# Substitutions in an antibody Fv modelled against the UPF0102 protein SapgrDRAFT_0318

The starting design is an antibody Fv that sits with its heavy CDR-H3 loop across a hydrophobic surface of the bacterial UPF0102 protein SapgrDRAFT_0318. All structures and outcomes here are computational predictions, not laboratory measurements.

Target sequence: MAKHHKIGILGEKMALEYLLKQGYQLKAKNWRYGRAEIDLVVFKENILVFVEVKTRKNAAFGPPELAVTQKKQQLLFEAAAAYMHAENYEEEIRFDVIAIQLSAHEAIKHFEDAFFPIWDGNTN

Starting design: VH: EVHLVESGGGLVQPGRSLRLSCAASGFTFSDYIMHWVRQAPGKGLEWVSDIKRKGDSTGYADSVKGRFTVSRDNAKNSLYLQMNSLRGEDTAIYYCAKSLLGIGGFHTRIMDVWGQGTTVTVSS VL: DIQMTQSPILLSASVGDRVTITCRASQSIRNRLNWYQQRTNGSPRLLIYAASILQSGVPSRFSGSGSGTDFTLTINSLQPDDEADYYCQQSVGSDPLTFGAGTRLEIK

Predicted complex (target, then binder):
């Protein structure tokens, strides 16, 4: 198992514990659809939340490292749509980022509504 | 190309009924949520109703609830609005509109394609 | 219901001008705000969704900004074909959809 995979698993565990403490209900972990994976799917106050967890061992995050690329946003949206279809969920959703710095005492930053997946209707 | 064409408007007396149709083409109609939006003469836009992909869930503005019924026939690529007990304040251009996406919560409430509208006049 | 307050009601400007139209929601709608254009005798046309995302085929001189309750549509380098009514609309989940009352943009 690669060292980055183990760091990511720890980060996801920390993110889940944080979200549970904040009153979120866990709906799924590592939801996969095609080439995409959503790290955590949680629910609170009638909003289904799809969470991308970003983990670093030592360095603080800068703004570019917190961004989710357009390509990844599209993949995450496709996986989210598959989840919503499978669970017959048609209400409000949100995409969040949780940034975790493992070496910091207060390691967790939660960015609610961090991106809105783009739909480009110009393609076929 | 995506097209929506409304029909069925006309002049009717108060208390009578009218049925509007919207013919859809150029997209997979059954994958999208559909909306009715109206515009009274010289006024702004007012949302009237929506209907989910399978036709099993509908929403209405308070001003029309109990009098109007939205339905769809996915085999015919058609959306309908049955308008009963018509009032003078129902006088408007009625537009049908397609959601940006058929799933994704807020994406279903973004109307990316609109028809040309059909005019309903309710007058004694 | 979420009320959408739009200003100004009427705006007059010249070709080439930069104009702004504002929209205020009665409660936070995060970024669930869309902008539509309606030319005289025309149907509404989606310009911007999610506060700032340009719809496909819309010129880059249109831009949107804001979050929470306060939103702005900006048109840079106004063109004659931009003469229209403009509407904001909230798209928050379970609430009924609501539009602003509209802004008429006139070209001098």

Numbering is sequential along each chain. Binder residues are labelled heavy or light, and all others belong to the target.

CDR-H3 covers Phe77, Ala81 and Met84 on the helical surface, strand residue Ile93, and loop residues Phe116 and Trp119. Light Tyr49, Ala50 and Ile53 also surround Phe116. Heavy Lys52 and Arg53 form salt bridges in the Glu90–Glu91 stretch, while light Arg30 and Arg32 pair with Glu92 and Asp113. Each candidate is built from and compared with the incumbent, the best design so far.

## Candidate 1

Status of heavy L100A with light R32H: predicted affinity is greatly diminished. No reliable pose emerges, so new contacts cannot be assessed. Heavy Leu100 rests on Trp119 in the incumbent, while light Arg32 pairs with Glu92 and Asp113 and hydrogen-bonds to the Ile93 backbone. Shorter side chains plausibly forfeit both anchors.

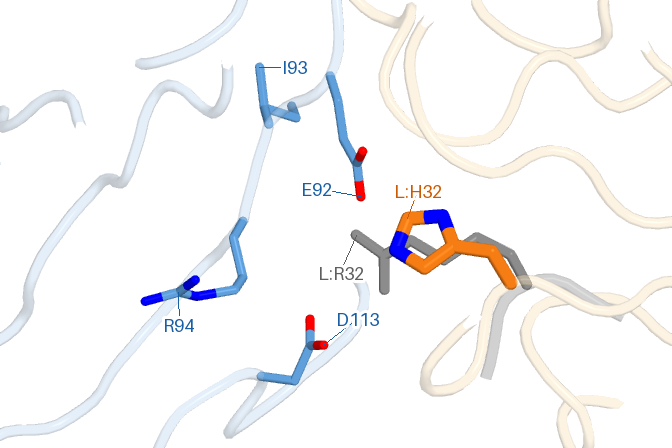
Light R32H near target Glu92, Ile93 and Asp113, with the old side chain gray, the new one orange and the target blue. Each close-up shows one of several predicted models, with close polar atoms joined by dashes; a bond that most other predictions lack is treated as absent in the text.

## Candidate 2

Benchmarked against the incumbent, the light N31E, light G93R variant ranks lower for predicted binding. Neither position makes substantial contact before or after, but heavy Phe106 loses Ile93 and light Tyr49 loses Phe116. Placing glutamate near the acidic Asp113 may be unfavorable.

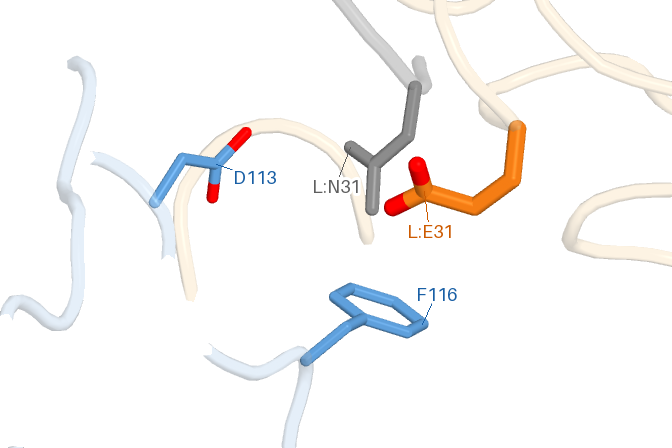
Light N31E beside target Asp113 and Phe116.

## Candidate 3

Once heavy L101W and F106S are introduced, the modelled interaction strengthens. Heavy Trp101 keeps Phe77 and trades Trp119 for Ala81 and Met84, spreading its broad ring over the helical surface. Heavy Ser106 replaces packing on Ile93 and Phe116 with hydrogen bonds to Glu92, and heavy Gly104 gains a backbone bond with Glu90. Either substitution could drive the gain, and both enter the incumbent.

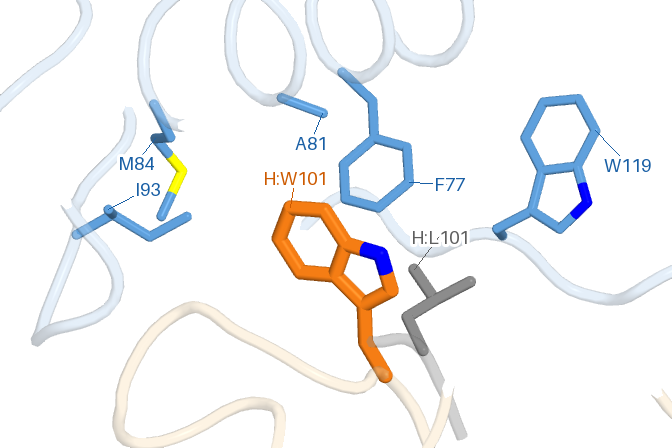
Heavy L101W among target Phe77, Ala81, Met84 and Trp119.

## Candidate 4

Introduced into the binder, light D95T compromises predicted affinity. Neither residue at this CDR-L3 position steadily touches the target. Heavy Leu100 loses Ile118 and light Asn31 loses Asp113, suggesting an indirect effect that the contacts do not explain.

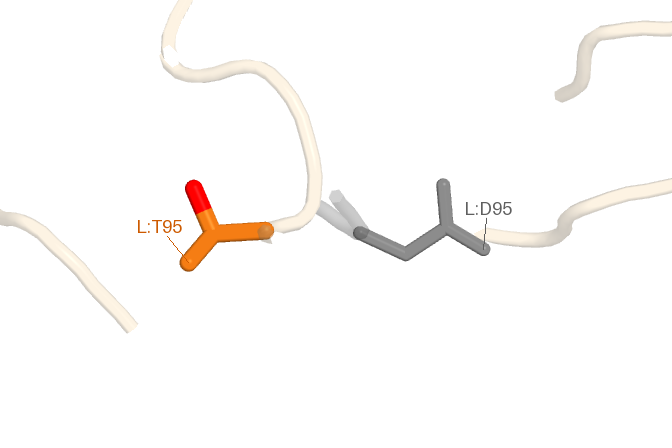
Light D95T, with the old binder overlaid on the new pose and no target residue close enough to draw.

## Candidate 5

With heavy R53K and G104R, the binder is predicted to bind much less readily. Heavy Lys53 still touches Glu90 but lacks the salt bridge. Heavy Arg104 only grazes Ala81, giving up glycine's backbone bond with Glu90, and the pose shifts. A bulky side chain may not fit this turn of CDR-H3.

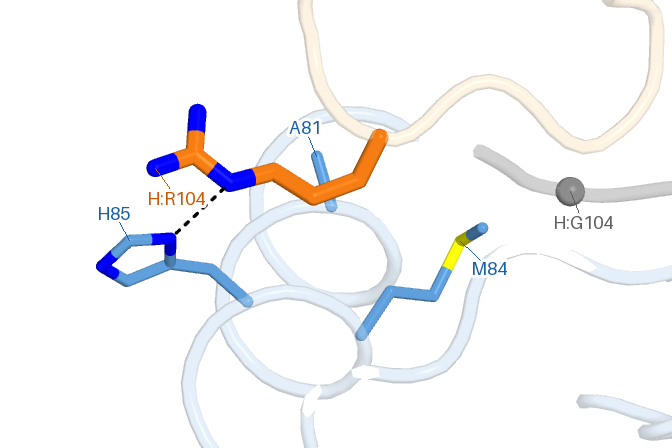
Heavy G104R near target Ala81, Met84 and His85, with the old binder overlaid on the new pose.

## Candidate 6

For this binder, light G93P helps predicted binding. Glycine makes no lasting contact here, whereas the proline ring lies against Glu92 and may also stiffen CDR-L3. The substitution joins the incumbent.

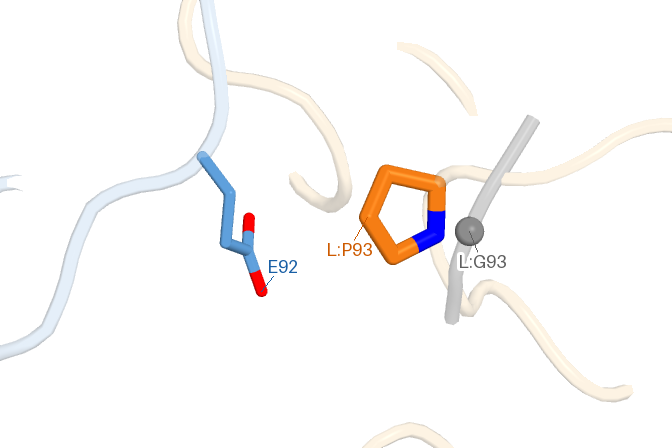
Light G93P beside target Glu92.

## Candidate 7

Status of heavy S106P with light Y49F: predicted affinity is sharply diminished. Heavy Pro106 touches Ile93 but, lacking a hydroxyl and a backbone NH, cannot donate serine's hydrogen bonds to Glu92. Light Phe49, in the framework, keeps Phe116 but loses Ile118. The pose shifts, and heavy Trp101 leaves Ala81 and Met84.

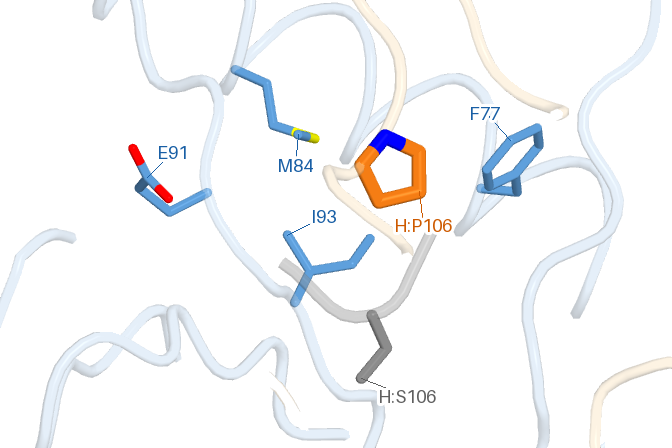
Heavy S106P near target Glu91 and Ile93, with the old binder overlaid on the new pose.

## Candidate 8

Against the incumbent, the heavy D31T, light I53L variant ranks about equally for predicted binding. Heavy position 31 stays clear of the target, and light Leu53 contacts Phe116 as the similarly sized isoleucine does. Neither substitution is kept.

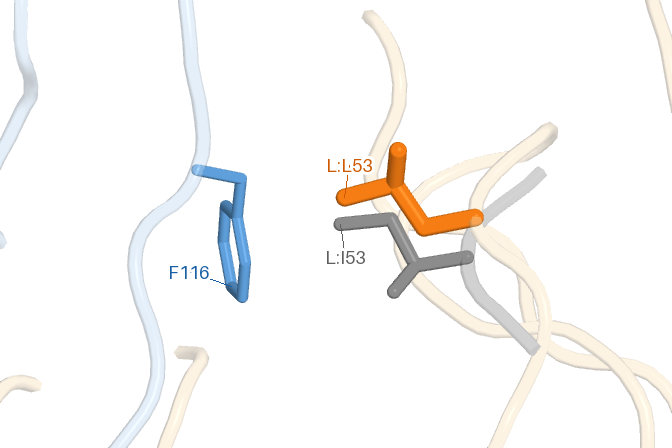
Light I53L beside target Phe116.

## Candidate 9

Once heavy G105Q and light I53M are introduced, the modelled interaction weakens greatly. Heavy Gln105 retains glycine's backbone bond with Glu91 and adds contacts with Glu91 and Glu92, while light Met53 loses Phe116. That loss or strain in CDR-H3 might be responsible, but the contacts do not explain so large a drop.

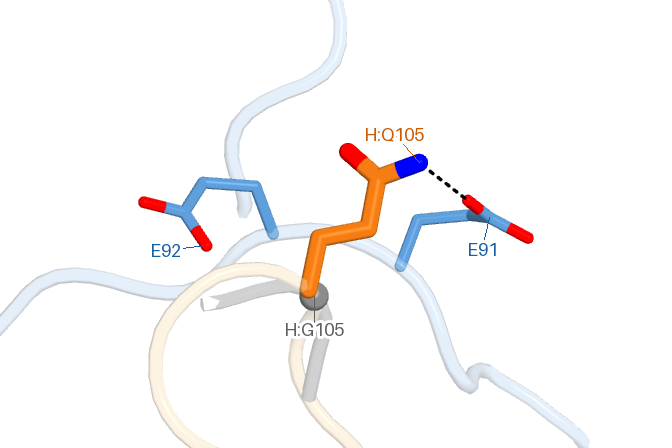
Heavy G105Q beside target Glu91 and Glu92.

## Candidate 10

Together, heavy W101L and light R30Y severely compromise predicted affinity. Heavy Leu101 keeps Phe77 but swaps Ala81 and Met84 for Trp119, and the bond between heavy Gly104 and Glu90 disappears. Uncharged light Tyr30 merely brushes Asp113, forfeiting arginine's salt bridges to it and Glu92. Both changes plausibly contribute.

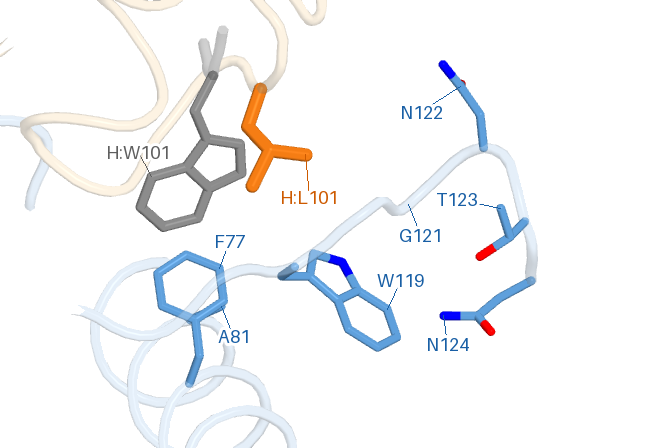
Heavy W101L near target Phe77, Ala81 and Trp119.

## Candidate 11

Carrying heavy R53K and G102R, the binder is expected to bind far less readily. Heavy Lys53 loses the Glu90 salt bridge, perhaps for lack of arginine's reach. Heavy position 102 makes no steady contact either way, but its neighbor heavy Trp101 leaves Ala81 and Met84, suggesting a disturbed loop.

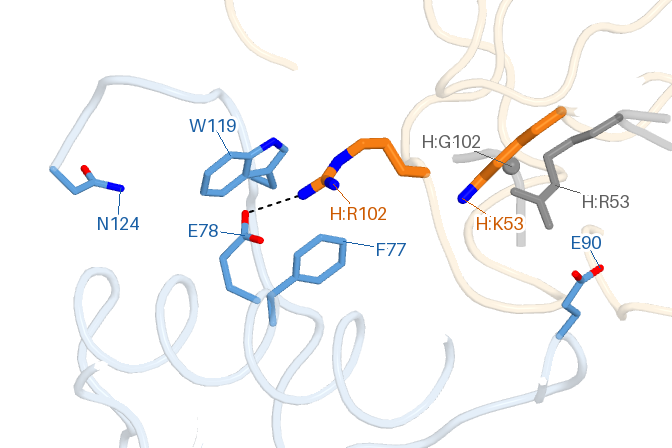
Heavy R53K and G102R with target Phe77, Glu90 and Trp119.

## Candidate 12

For this binder, heavy H107Y with light N31I helps predicted binding. Heavy Tyr107 preserves histidine's contacts with Ile93 and Phe116 and its hydrogen bond to the Pro117 backbone, while adding packing on Phe77, Pro117 and Ile118. Light Ile31 meets Asp113 and Phe116, where asparagine had no steady contact. Light Arg30 switches from Glu92 to Glu112, coming close to the like-charged Arg94. Fuller nonpolar coverage probably explains the gain, and both substitutions enter the incumbent.

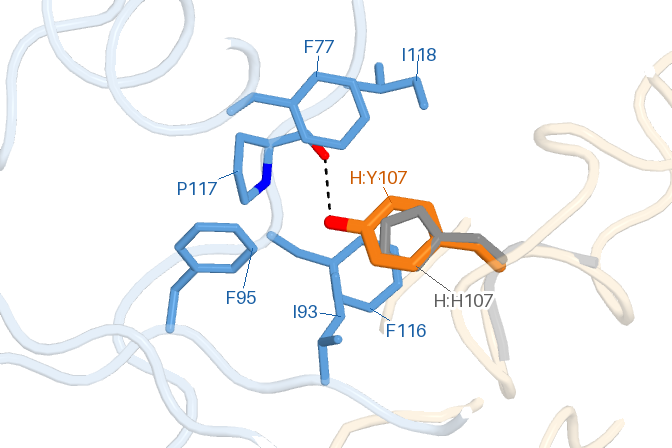
Heavy H107Y among target Phe77, Ile93, Phe116, Pro117 and Ile118.

## Candidate 13

Status of light R30N with light I31K: predicted affinity is diminished. Light Asn30 loses the salt bridges to Glu112 and Asp113, and light Lys31 loses the packing on Phe116. Both only skim Asp113, so moving the positive charge along by one residue apparently does not compensate.

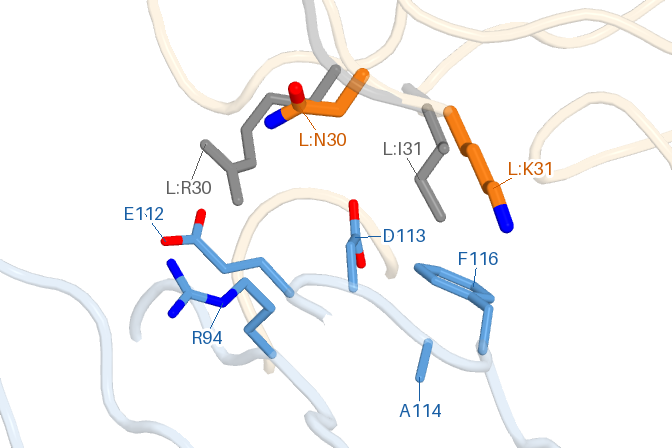
Light R30N and I31K near target Glu112, Asp113 and Phe116.

## Candidate 14

Benchmarked against the incumbent, the heavy G104V, heavy S106A variant ranks far lower for predicted binding. Heavy Val104 reaches Met84 and Ile93 but loses the backbone bond with Glu90, and heavy Ala106 loses the hydrogen bonds to Glu92. Heavy Trp101 also leaves Ala81 and Met84. Nonpolar contact seems a poor replacement for these polar links.

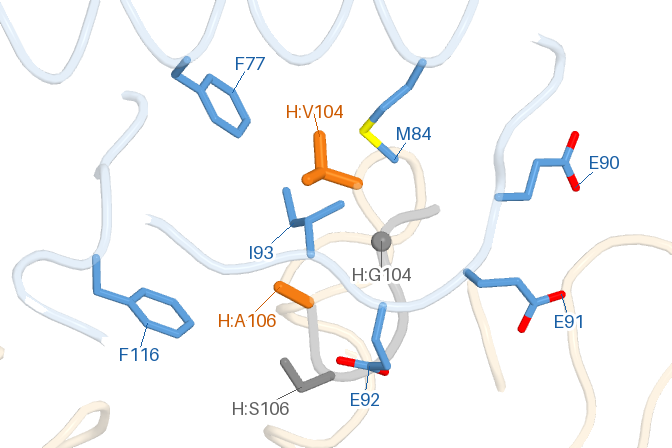
Heavy G104V and S106A near target Met84, Glu90, Glu92 and Ile93.

## Candidate 15

Once heavy Y107F and light P93K are introduced, the modelled interaction weakens substantially. Without a hydroxyl, heavy Phe107 loses the Pro117 hydrogen bond and retains only Phe77 and Phe116. Light Lys93 gives up proline's contact with Glu92 and forms no salt bridge despite its charge. The individual costs cannot be separated.

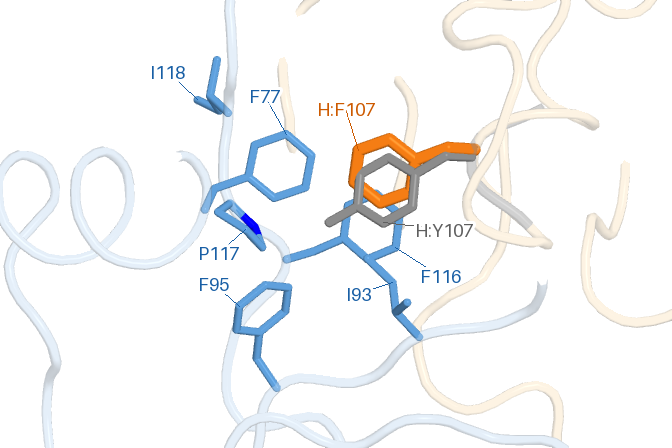
Heavy Y107F among target Phe77, Ile93, Phe116 and Pro117.

## Candidate 16

Introduced together, light R30D and Y49I heavily compromise predicted affinity. Light Asp30 replaces salt bridges with a negative charge next to Asp113, a likely repulsion. Light Ile49 only grazes Phe116, against which tyrosine's ring packs. The pose shifts, and heavy Lys52 loses its salt bridge with Glu91.

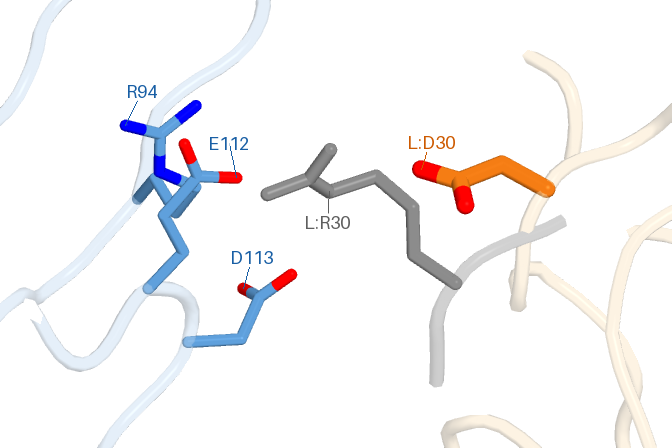
Light R30D near target Arg94, Glu112 and Asp113.

## The resulting design and what the target favors

Candidate 12 is the best overall, with a confidently modelled interface and predicted binding far better than the start. It carries heavy L101W, F106S and H107Y, with light N31I and G93P.

Final design: VH: EVHLVESGGGLVQPGRSLRLSCAASGFTFSDYIMHWVRQAPGKGLEWVSDIKRKGDSTGYADSVKGRFTVSRDNAKNSLYLQMNSLRGEDTAIYYCAKSLWGIGGSYTRIMDVWGQGTTVTVSS VL: DIQMTQSPILLSASVGDRVTITCRASQSIRIRLNWYQQRTNGSPRLLIYAASILQSGVPSRFSGSGSGTDFTLTINSLQPDDEADYYCQQSVPSDPLTFGAGTRLEIK

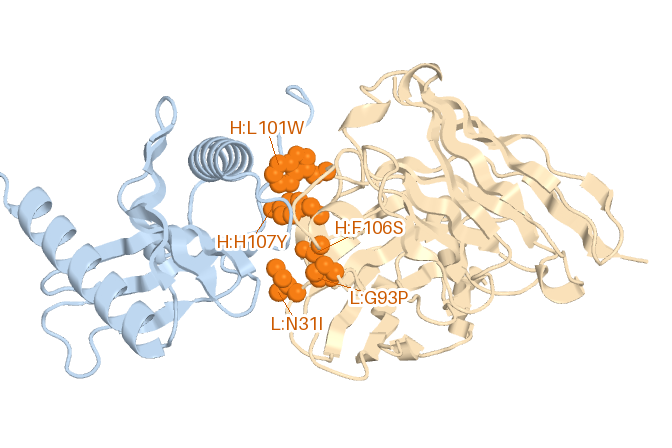
The final complex, with the target pale blue, the binder pale orange and side chains that differ from the start as orange spheres.

Most substitutions come in pairs, so preferences at single positions are largely inferred. On the hydrophobic surface, the predictions favor tryptophan at heavy 101 over Phe77, Ala81 and Met84, and tyrosine at heavy 107, whose ring packs while its hydroxyl can bond to the Pro117 backbone. Phe116 suits a nonpolar surround of light Ile31, Tyr49, Ala50 and either isoleucine or leucine at light 53.

Along Glu90 to Glu92, the predictions favor glycines at heavy 104 and 105 for backbone pairing, serine at heavy 106 for hydrogen bonding, and proline at light 93 for packing. The acidic residues, including Glu112 and Asp113, are best met by heavy Lys52 and Arg53 and light Arg30 and Arg32.

The predictions argue against bulk at the CDR-H3 glycines, acidic side chains near Asp113, and removing hydrogen-bond donors at heavy 106 or 107. Added positive charge shows no benefit where it finds no partner, and even a residue without steady target contact, such as light Asp95, may not be free to change.